Biochemist: The target is a DUF7660 domain-containing protein from Bacteroidota: MGNNTLPEEVTDRKSFVEFCNSLRTEFNADNDSWKNNTLSTFLEALESYANDIQGYYNNNHLGINADIPTWRTFAAILRGASIYE

The starting minibinder is: SREESLRTIKEIRDRAEYLKKAALTDEERLQGLRALRFNVQIAIMQSSDPEIIKILEEIEEDLDKTIDEEEKKSGIKHSERNDRARARRAAR

Here is the predicted structure of the unmutated complex.
């Protein structure tokens, strides 16, 4: 029920909204758990990880083309931006 | 499941050994190690099992040390964002 932090489960707009709520709840509970815990660092990481996410998909043998816009990839970029260095 | 998590942990450890031993350039090795650390960090954030989290945190710590050593040896630079994250960890 409260496990909507898995990007692979995000398949439509409704589940994406739930995913965003889960990220916000996680951040509010413990913002130090996010390495990128200011707006500026989060947005910088968002840009960097959006640029690099095809490598993540390749490294994990997921067979996903990051150039195809999907709710899953949008969620994965947000998830990774919280910690991507 | 726990069984799937333990399989993932084994794959992470095997990949770490590969990256340390393979004939890679400094840039390739460091990029691989950083990507692996990212995978570990994602796995930690997605796990609800305290035992699995503890194992993954130990692996993350070991990877942090390895990456620091490789960065110093190679002279490959840090980003400003990366520097700030490191400063926060060191202040703990």
């Amino acid at each position: 029920m409260g496990n909507n932090t898995l990007p692979e489960e995000v398949t439509d707009r409704k589940s994406f909204v739930e995913f965003c709520n889960s990220l916000r709840t996680e951040f509010n509970a413990d913002n130090d758990s996010w390495k990128n815990n200011t707006l500026s660092t989060f947005l910088e990481a968002l840009e960097s990880y959006a640029n690099d996410i095809q490598g993540y998909y390749n490294n994990n043998h997921l067979g996903i083309n990051a150039d195809i816009p999907t709710w899953r990839t949008f969620a994965a970029i947000l998830r990774g931006a919280s910690i991507y260095e | 499941s726990r069984e799937e998590s333990l399989r993932t942990i084994k794959e992470i450890r095997d990949r770490a050994e590969y990256l340390k031993k393979a004939a890679l350039t400094d840039e390739e090795r460091l990029q691989g190690l950083r990507a692996l650390r990212f995978n570990v960090q994602i796995a930690i954030m997605q796990s609800s099992d305290p035992e699995i989290i503890k194992i993954l945190e130990e692996i993350e710590e070991d990877l942090d040390k390895t990456i620091d050593e490789e960065e110093k040896k190679s002279g490959i630079k840090h980003s400003e964002r990366n520097d700030r994250a490191r400063a926060r960890r060191a202040a703990r």

Structural biologist: All structures and outcomes here are computed, not measured.

Biochemist: What does F38T/E60M/N82L/A85L do to the binder?

Structural biologist: It ranks worse, with no reliable pose. F38 had nestled against target Y49, Y56, G80, I83 and Y84, while the other three residues only grazed the target. Small, polar threonine probably cannot cover that hydrophobic patch, though four simultaneous mutations blur the blame.

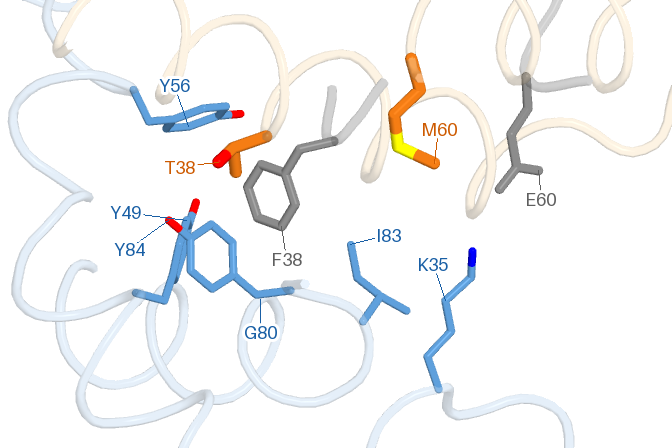
F38T and E60M with target K35, Y49, Y56, I83 and Y84; old side chains are gray, new ones orange and target residues blue. Throughout, dashed lines are the polar contacts of just the one model drawn; some don't hold up in repeat predictions, and the text doesn't count them.

Biochemist: And R88Q, in helix 4?

Structural biologist: Predicted affinity is essentially unchanged, so the baseline stays. Arginine's hydrogen bond to the target's K35 backbone gives way to glancing contacts, and binder R84 loses its salt bridge to target E44. Neither seems essential in this pose.

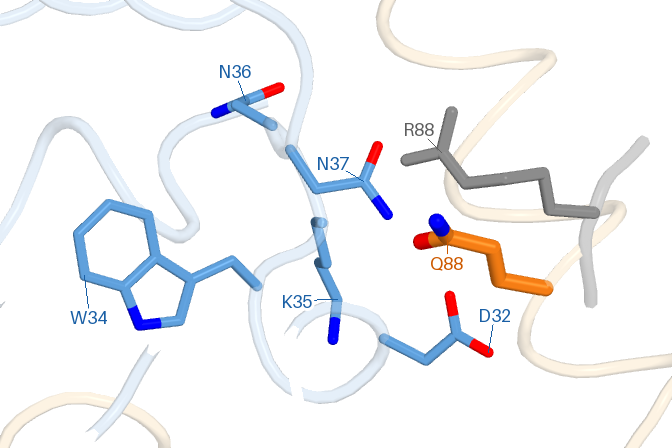
R88Q near target D32, W34 and K35.

Biochemist: What about Q46S/E80P?

Structural biologist: This ranks better and becomes the baseline. Serine mostly gives up glutamine's packing on target L6, and proline only brushes target E85. The pose shifts: binder H78 and N82 gain hydrogen bonds to the target backbone at E85 and K35, respectively, while binder R37 loses its salt bridge to E85. The benefit may be indirect, and neither mutation is isolated.

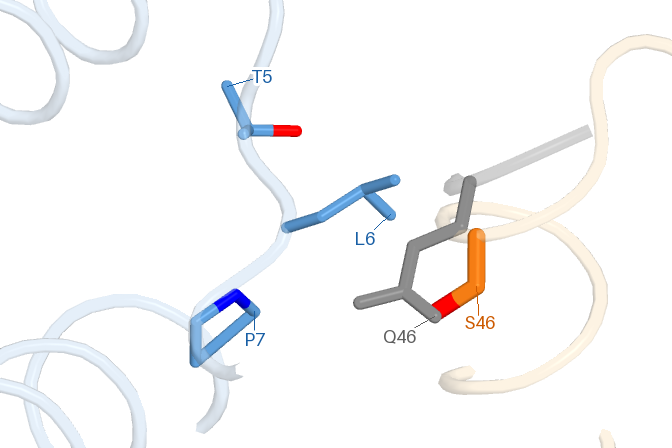
Q46S beside target T5, L6 and P7.

Biochemist: How does E4A/R15Q fare?

Structural biologist: Predicted affinity falls. Neither helix 1 position touches the target consistently, before or after, yet the binder moves and those new H78 and N82 bonds disappear.

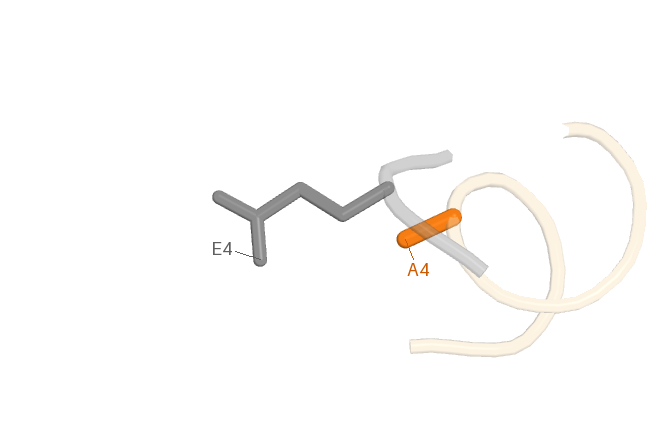
E4A, with no target residue close enough to draw.

Biochemist: And R15Q alone?

Structural biologist: It also ranks worse, losing the same two bonds, so E4A is not needed for a decline. With no steady contact at position 15, the cause is unclear.

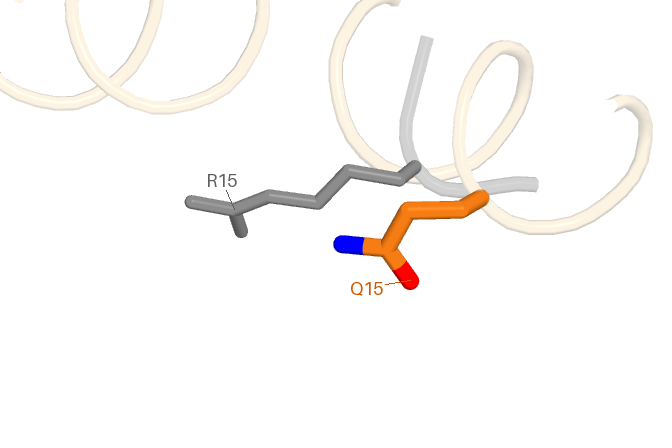
R15Q, with no target residue close enough to draw.

Biochemist: What happens with N39D, in helix 2?

Structural biologist: The design is predicted to bind worse. Aspartate still lies against target Y56, but its hydrogen bond goes to target N59 instead of N60, and the shifted binder loses H78's hold on target E85. Asparagine's ability to donate a hydrogen bond may matter here.

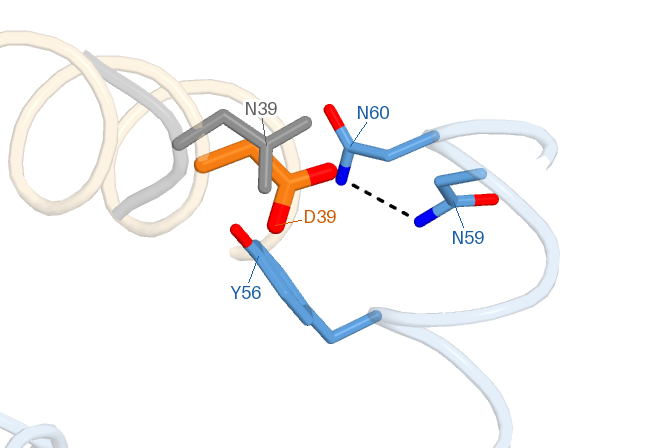
N39D with target Y56, N59 and N60.

Biochemist: Suppose the step is N39D/Q41E/S48A/P80K?

Structural biologist: That ranks far worse and yields no dependable pose. Besides repeating N39D, it puts a charge where Q41 rested on the target's hydrophobic I83 and removes the recently added proline; binder S48 had hardly any contact. Their separate effects are unknown.

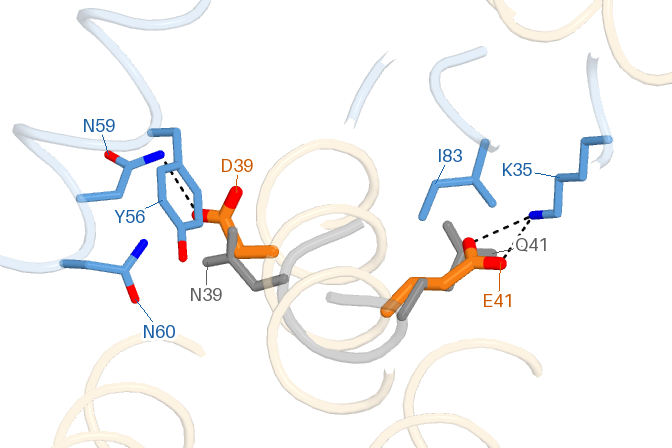
N39D and Q41E near target Y56, N60 and I83.

Biochemist: What does R81Y do, in helix 4?

Structural biologist: Predicted affinity drops. Arginine lay along target T41, E44 and A45, formed a salt bridge with E44, and hydrogen-bonded to target S48 and the backbone of Y84 and E85. Tyrosine merely skims Y84, and the pose moves.

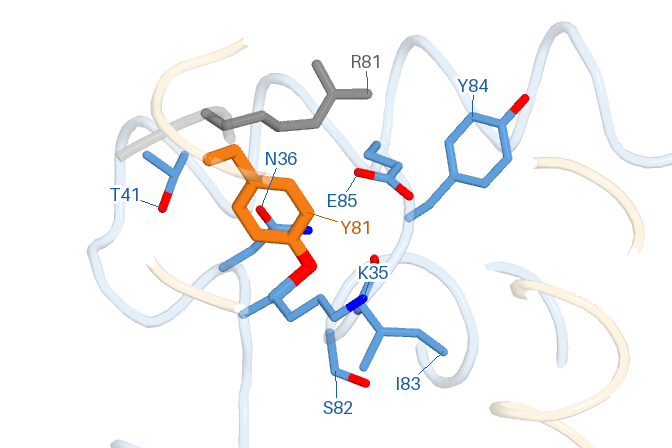
R81Y near target T41, Y84 and E85.

Biochemist: And R81I?

Structural biologist: It too ranks worse. Isoleucine packs against target E44, A45 and E85, but makes none of arginine's polar bonds, and the pose again shifts. Both replacements suggest that this site rewards a long, charged hydrogen-bond donor over bulk alone.

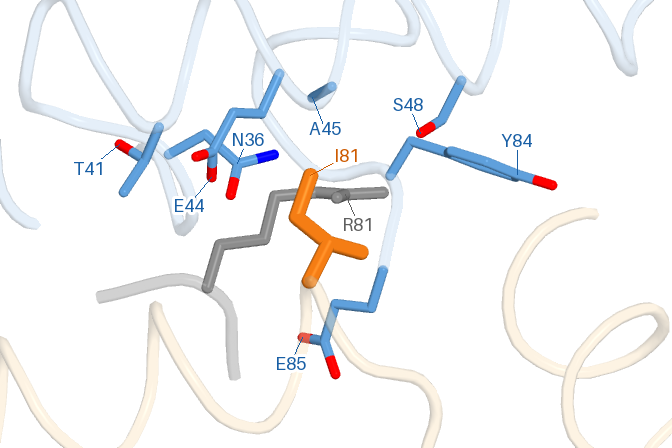
R81I with target E44, A45 and E85.

Biochemist: How about F38V/S79D?

Structural biologist: The pair is predicted to bind far worse, without a credible pose. Loop residue S79 had no stable contact, so suspicion falls on the binder's lost phenyl ring: valine is hydrophobic, but probably too short to span the patch.

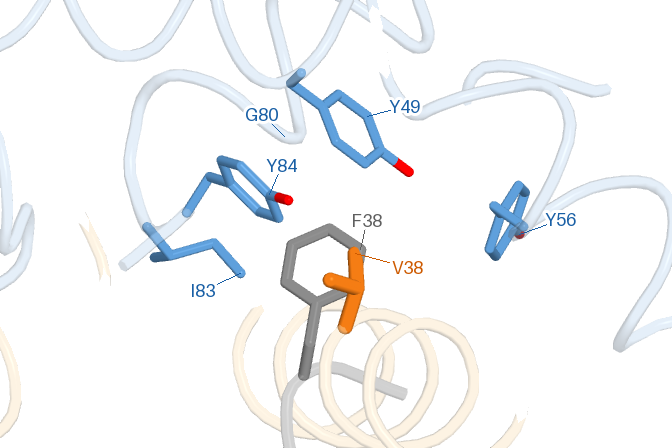
F38V with target Y49, Y56, I83 and Y84.

Biochemist: What comes of F38L/N39D/N82K/R88V?

Structural biologist: It ranks far worse, and its placement is uncertain. The ring goes, along with side chains that engaged the target: N39 at N60, N82 at K35, N37 and T41, and R88, by now paired with E44. Leucine cannot be judged separately.

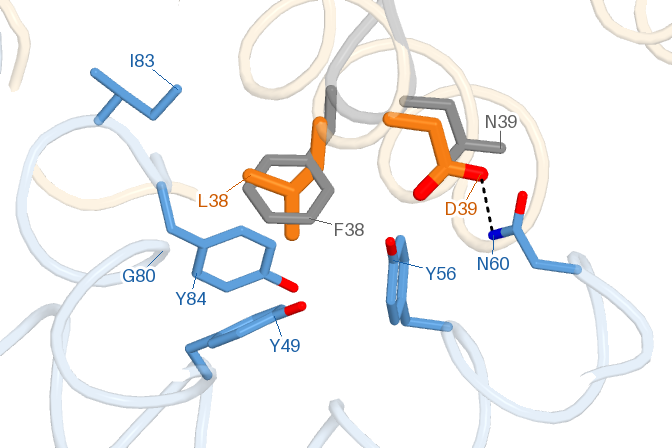
F38L and N39D near target Y49, Y56, N60 and Y84.

Biochemist: And F38T/P80S/R81K/A85L?

Structural biologist: Predicted affinity falls steeply, again with no trustworthy pose. Binder P80 and A85 made only light contact, but F38 and R81 were both well connected. Lysine keeps the charge with fewer hydrogen-bonding options, so two anchors are plausibly weakened together.

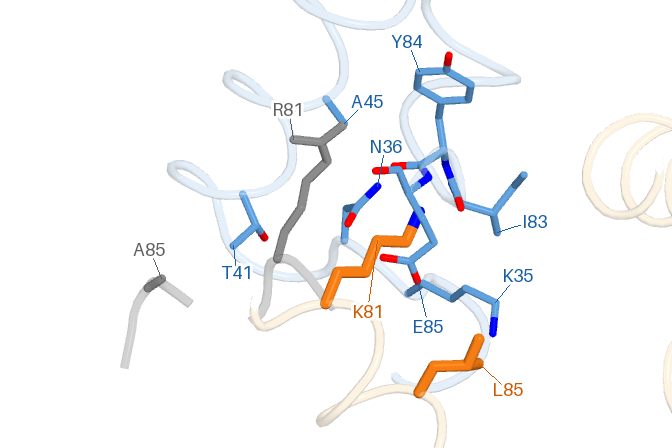
R81K and A85L, laid onto the earlier pose, near target T41, A45 and E85.

Biochemist: What does S5D/R13Y/S46V/E60Q give?

Structural biologist: It ranks better, and all four mutations join the baseline. None of the new side chains steadily touches the target. Instead the pose shifts, so binder R15 hydrogen-bonds to target N59 and binder Q31 to the target's N51 backbone, while H78 loses its backbone bond. Which mutation drives this is unresolved.

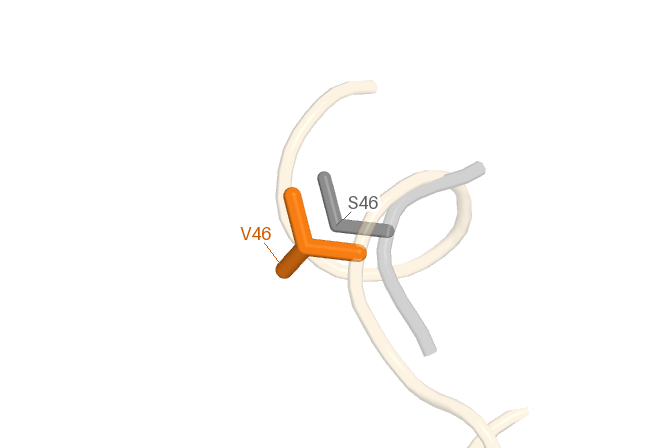
S46V, with the old binder laid onto the new pose and no target residue close enough to draw.

Biochemist: What about Q41R, in helix 2?

Structural biologist: That is predicted to bind far worse. Glutamine was now hydrogen-bonding to the target backbone at I83 and E85. Arginine trades those bonds for a salt bridge to E85 and brings its charge close to the target's positive K35. The binder moves and loses the R15 and Q31 bonds, so the bridge appears poor compensation.

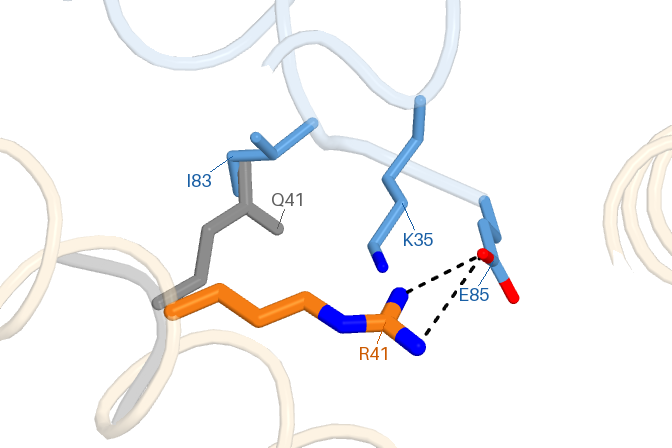
Q41R with target K35, I83 and E85, the old binder laid onto the new pose.

Biochemist: And N82R?

Structural biologist: Predicted affinity rises, making this the baseline. Both side chains only brush target E85, so direct contacts do not explain it. Extra positive charge near that glutamate might help.

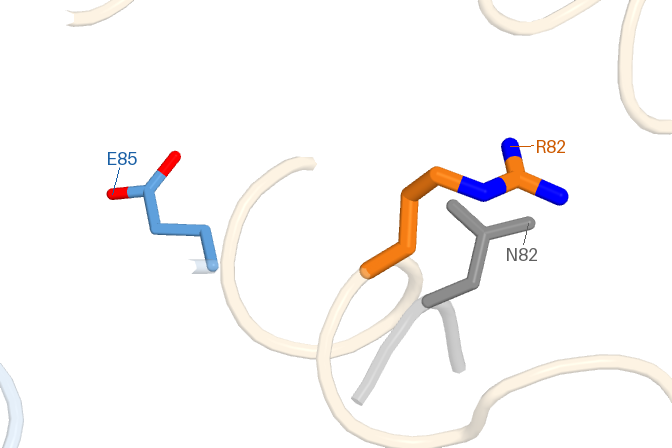
N82R near target E85.

Biochemist: How does A35H/N39Y/Q41H/R84Y turn out?

Structural biologist: It ranks far worse, with no convincing pose. Binder A35 fitted against target G55 and Y56, where histidine may be too bulky. Rings also replace the hydrogen-bonding N39 and Q41, and R84, which paired with target E44. Any of these could contribute.

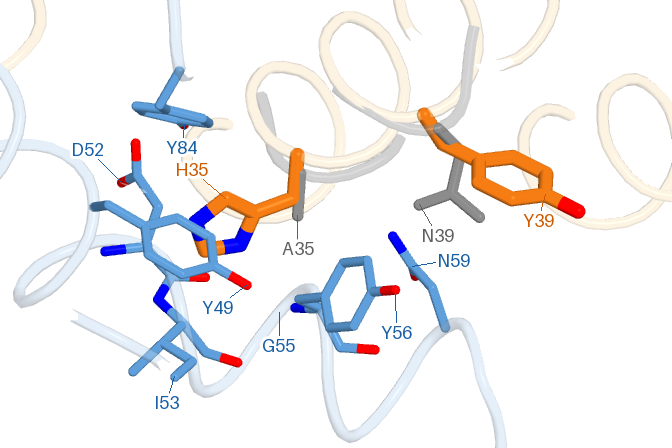
A35H and N39Y, laid onto the earlier pose, near target G55, Y56 and N59.

Biochemist: What does R88P do?

Structural biologist: Predicted affinity falls sharply, and no pose is secure. R88 now formed a salt bridge with target E85. Proline removes it and may also distort helix 4, which could explain the contrast with glutamine, tolerated in the starting design.

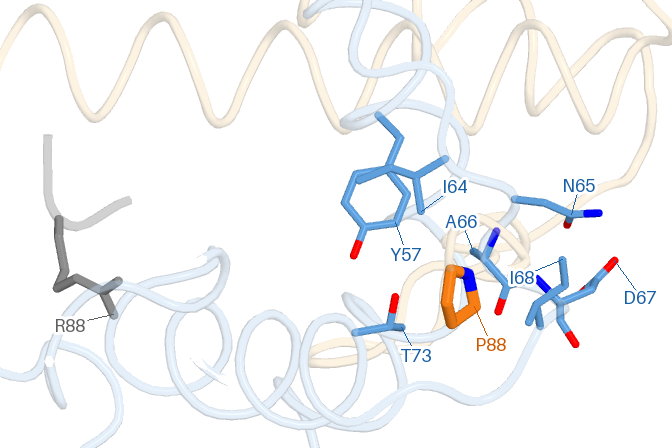
R88P, laid onto the earlier pose, near target Y57, I64 and D67.

Biochemist: And R34I/R88M?

Structural biologist: The design ranks far worse. Binder R34 packed and formed a salt bridge with target D52, which isoleucine scarcely reaches, while methionine loses contact with target E85. Binder Q31's backbone bond to N51 also goes. Hydrophobic side chains seem ill suited to these acidic partners, though the two effects are inseparable.

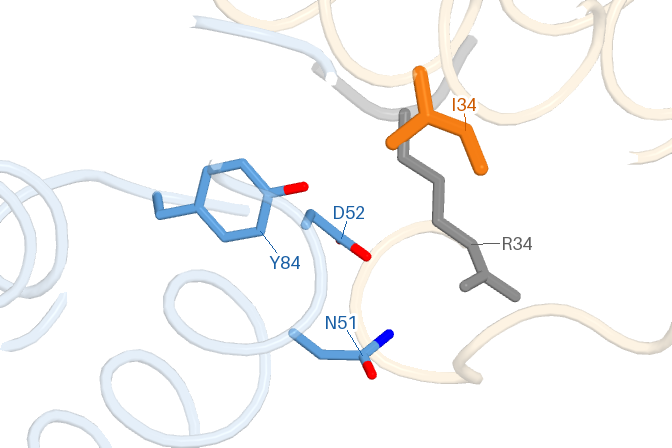
R34I with target N51, D52 and Y84.

Biochemist: What about R15S/R34K/R82N/R88Y?

Structural biologist: It is predicted to bind far worse, and no reliable pose emerges. Four arginines go together: those engaging target N59, D52 and E85, plus the beneficial R82. Lysine keeps the charge at 34, but its adequacy cannot be read from this combination.

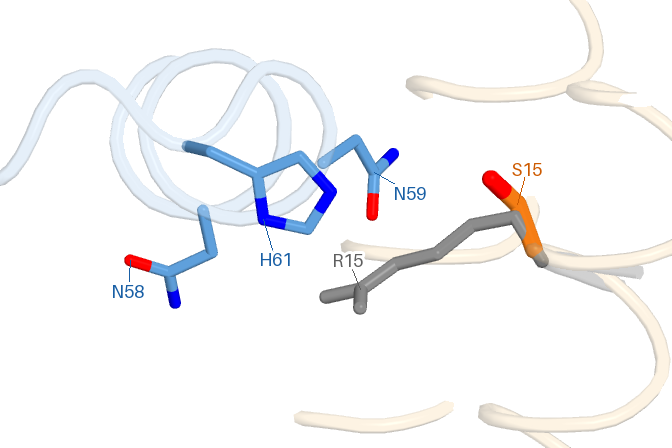
R15S, laid onto the earlier pose, near target N58, N59 and H61.

Biochemist: Which design is best overall?

Structural biologist: The one carrying S5D/R13Y/Q46V/E60Q/E80P/N82R, which ranks far better than the start and has a confidently predicted interface: SREEDLRTIKEIYDRAEYLKKAALTDEERLQGLRALRFNVQIAIMVSSDPEIIKILEEIQEDLDKTIDEEEKKSGIKHSPRRDRARARRAAR

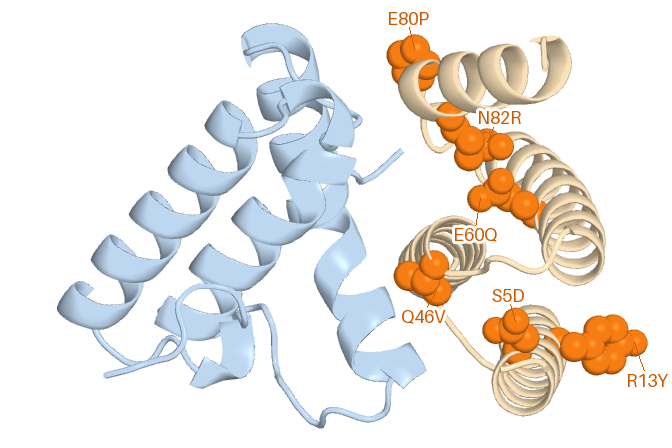
The final complex, with the target pale blue, the binder pale orange and side chains that differ from the start as orange spheres.

Biochemist: So what does this target want from a binder?

Structural biologist: The predictions favor a hydrophobic center surrounded by polar contacts. On helix 2, an aromatic F38 covers target Y49, Y56, I83 and Y84, though it was never mutated alone. Small A35 fits against target G55 and Y56, and M45 against target K35 and I83. Neutral amides supply hydrogen bonds: binder Q31 to the target's N51 backbone, N39 to N60, and Q41 to the backbone of I83 and E85.

Around these, the predictions favor arginines facing the target's acids: binder R34 at D52, R84 at E44, and R37 and R88 at E85. Binder R81 packs on target E44 and A45, R15 bonds to target N59, and R82 helps without a firm contact.

They disfavor aspartate at binder position 39, arginine at 41, tyrosine or isoleucine at 81, proline at 88 and, probably, smaller side chains at 38. The gains came from residues with little direct contact, so the predictions favor keeping the anchors and varying the positions around them.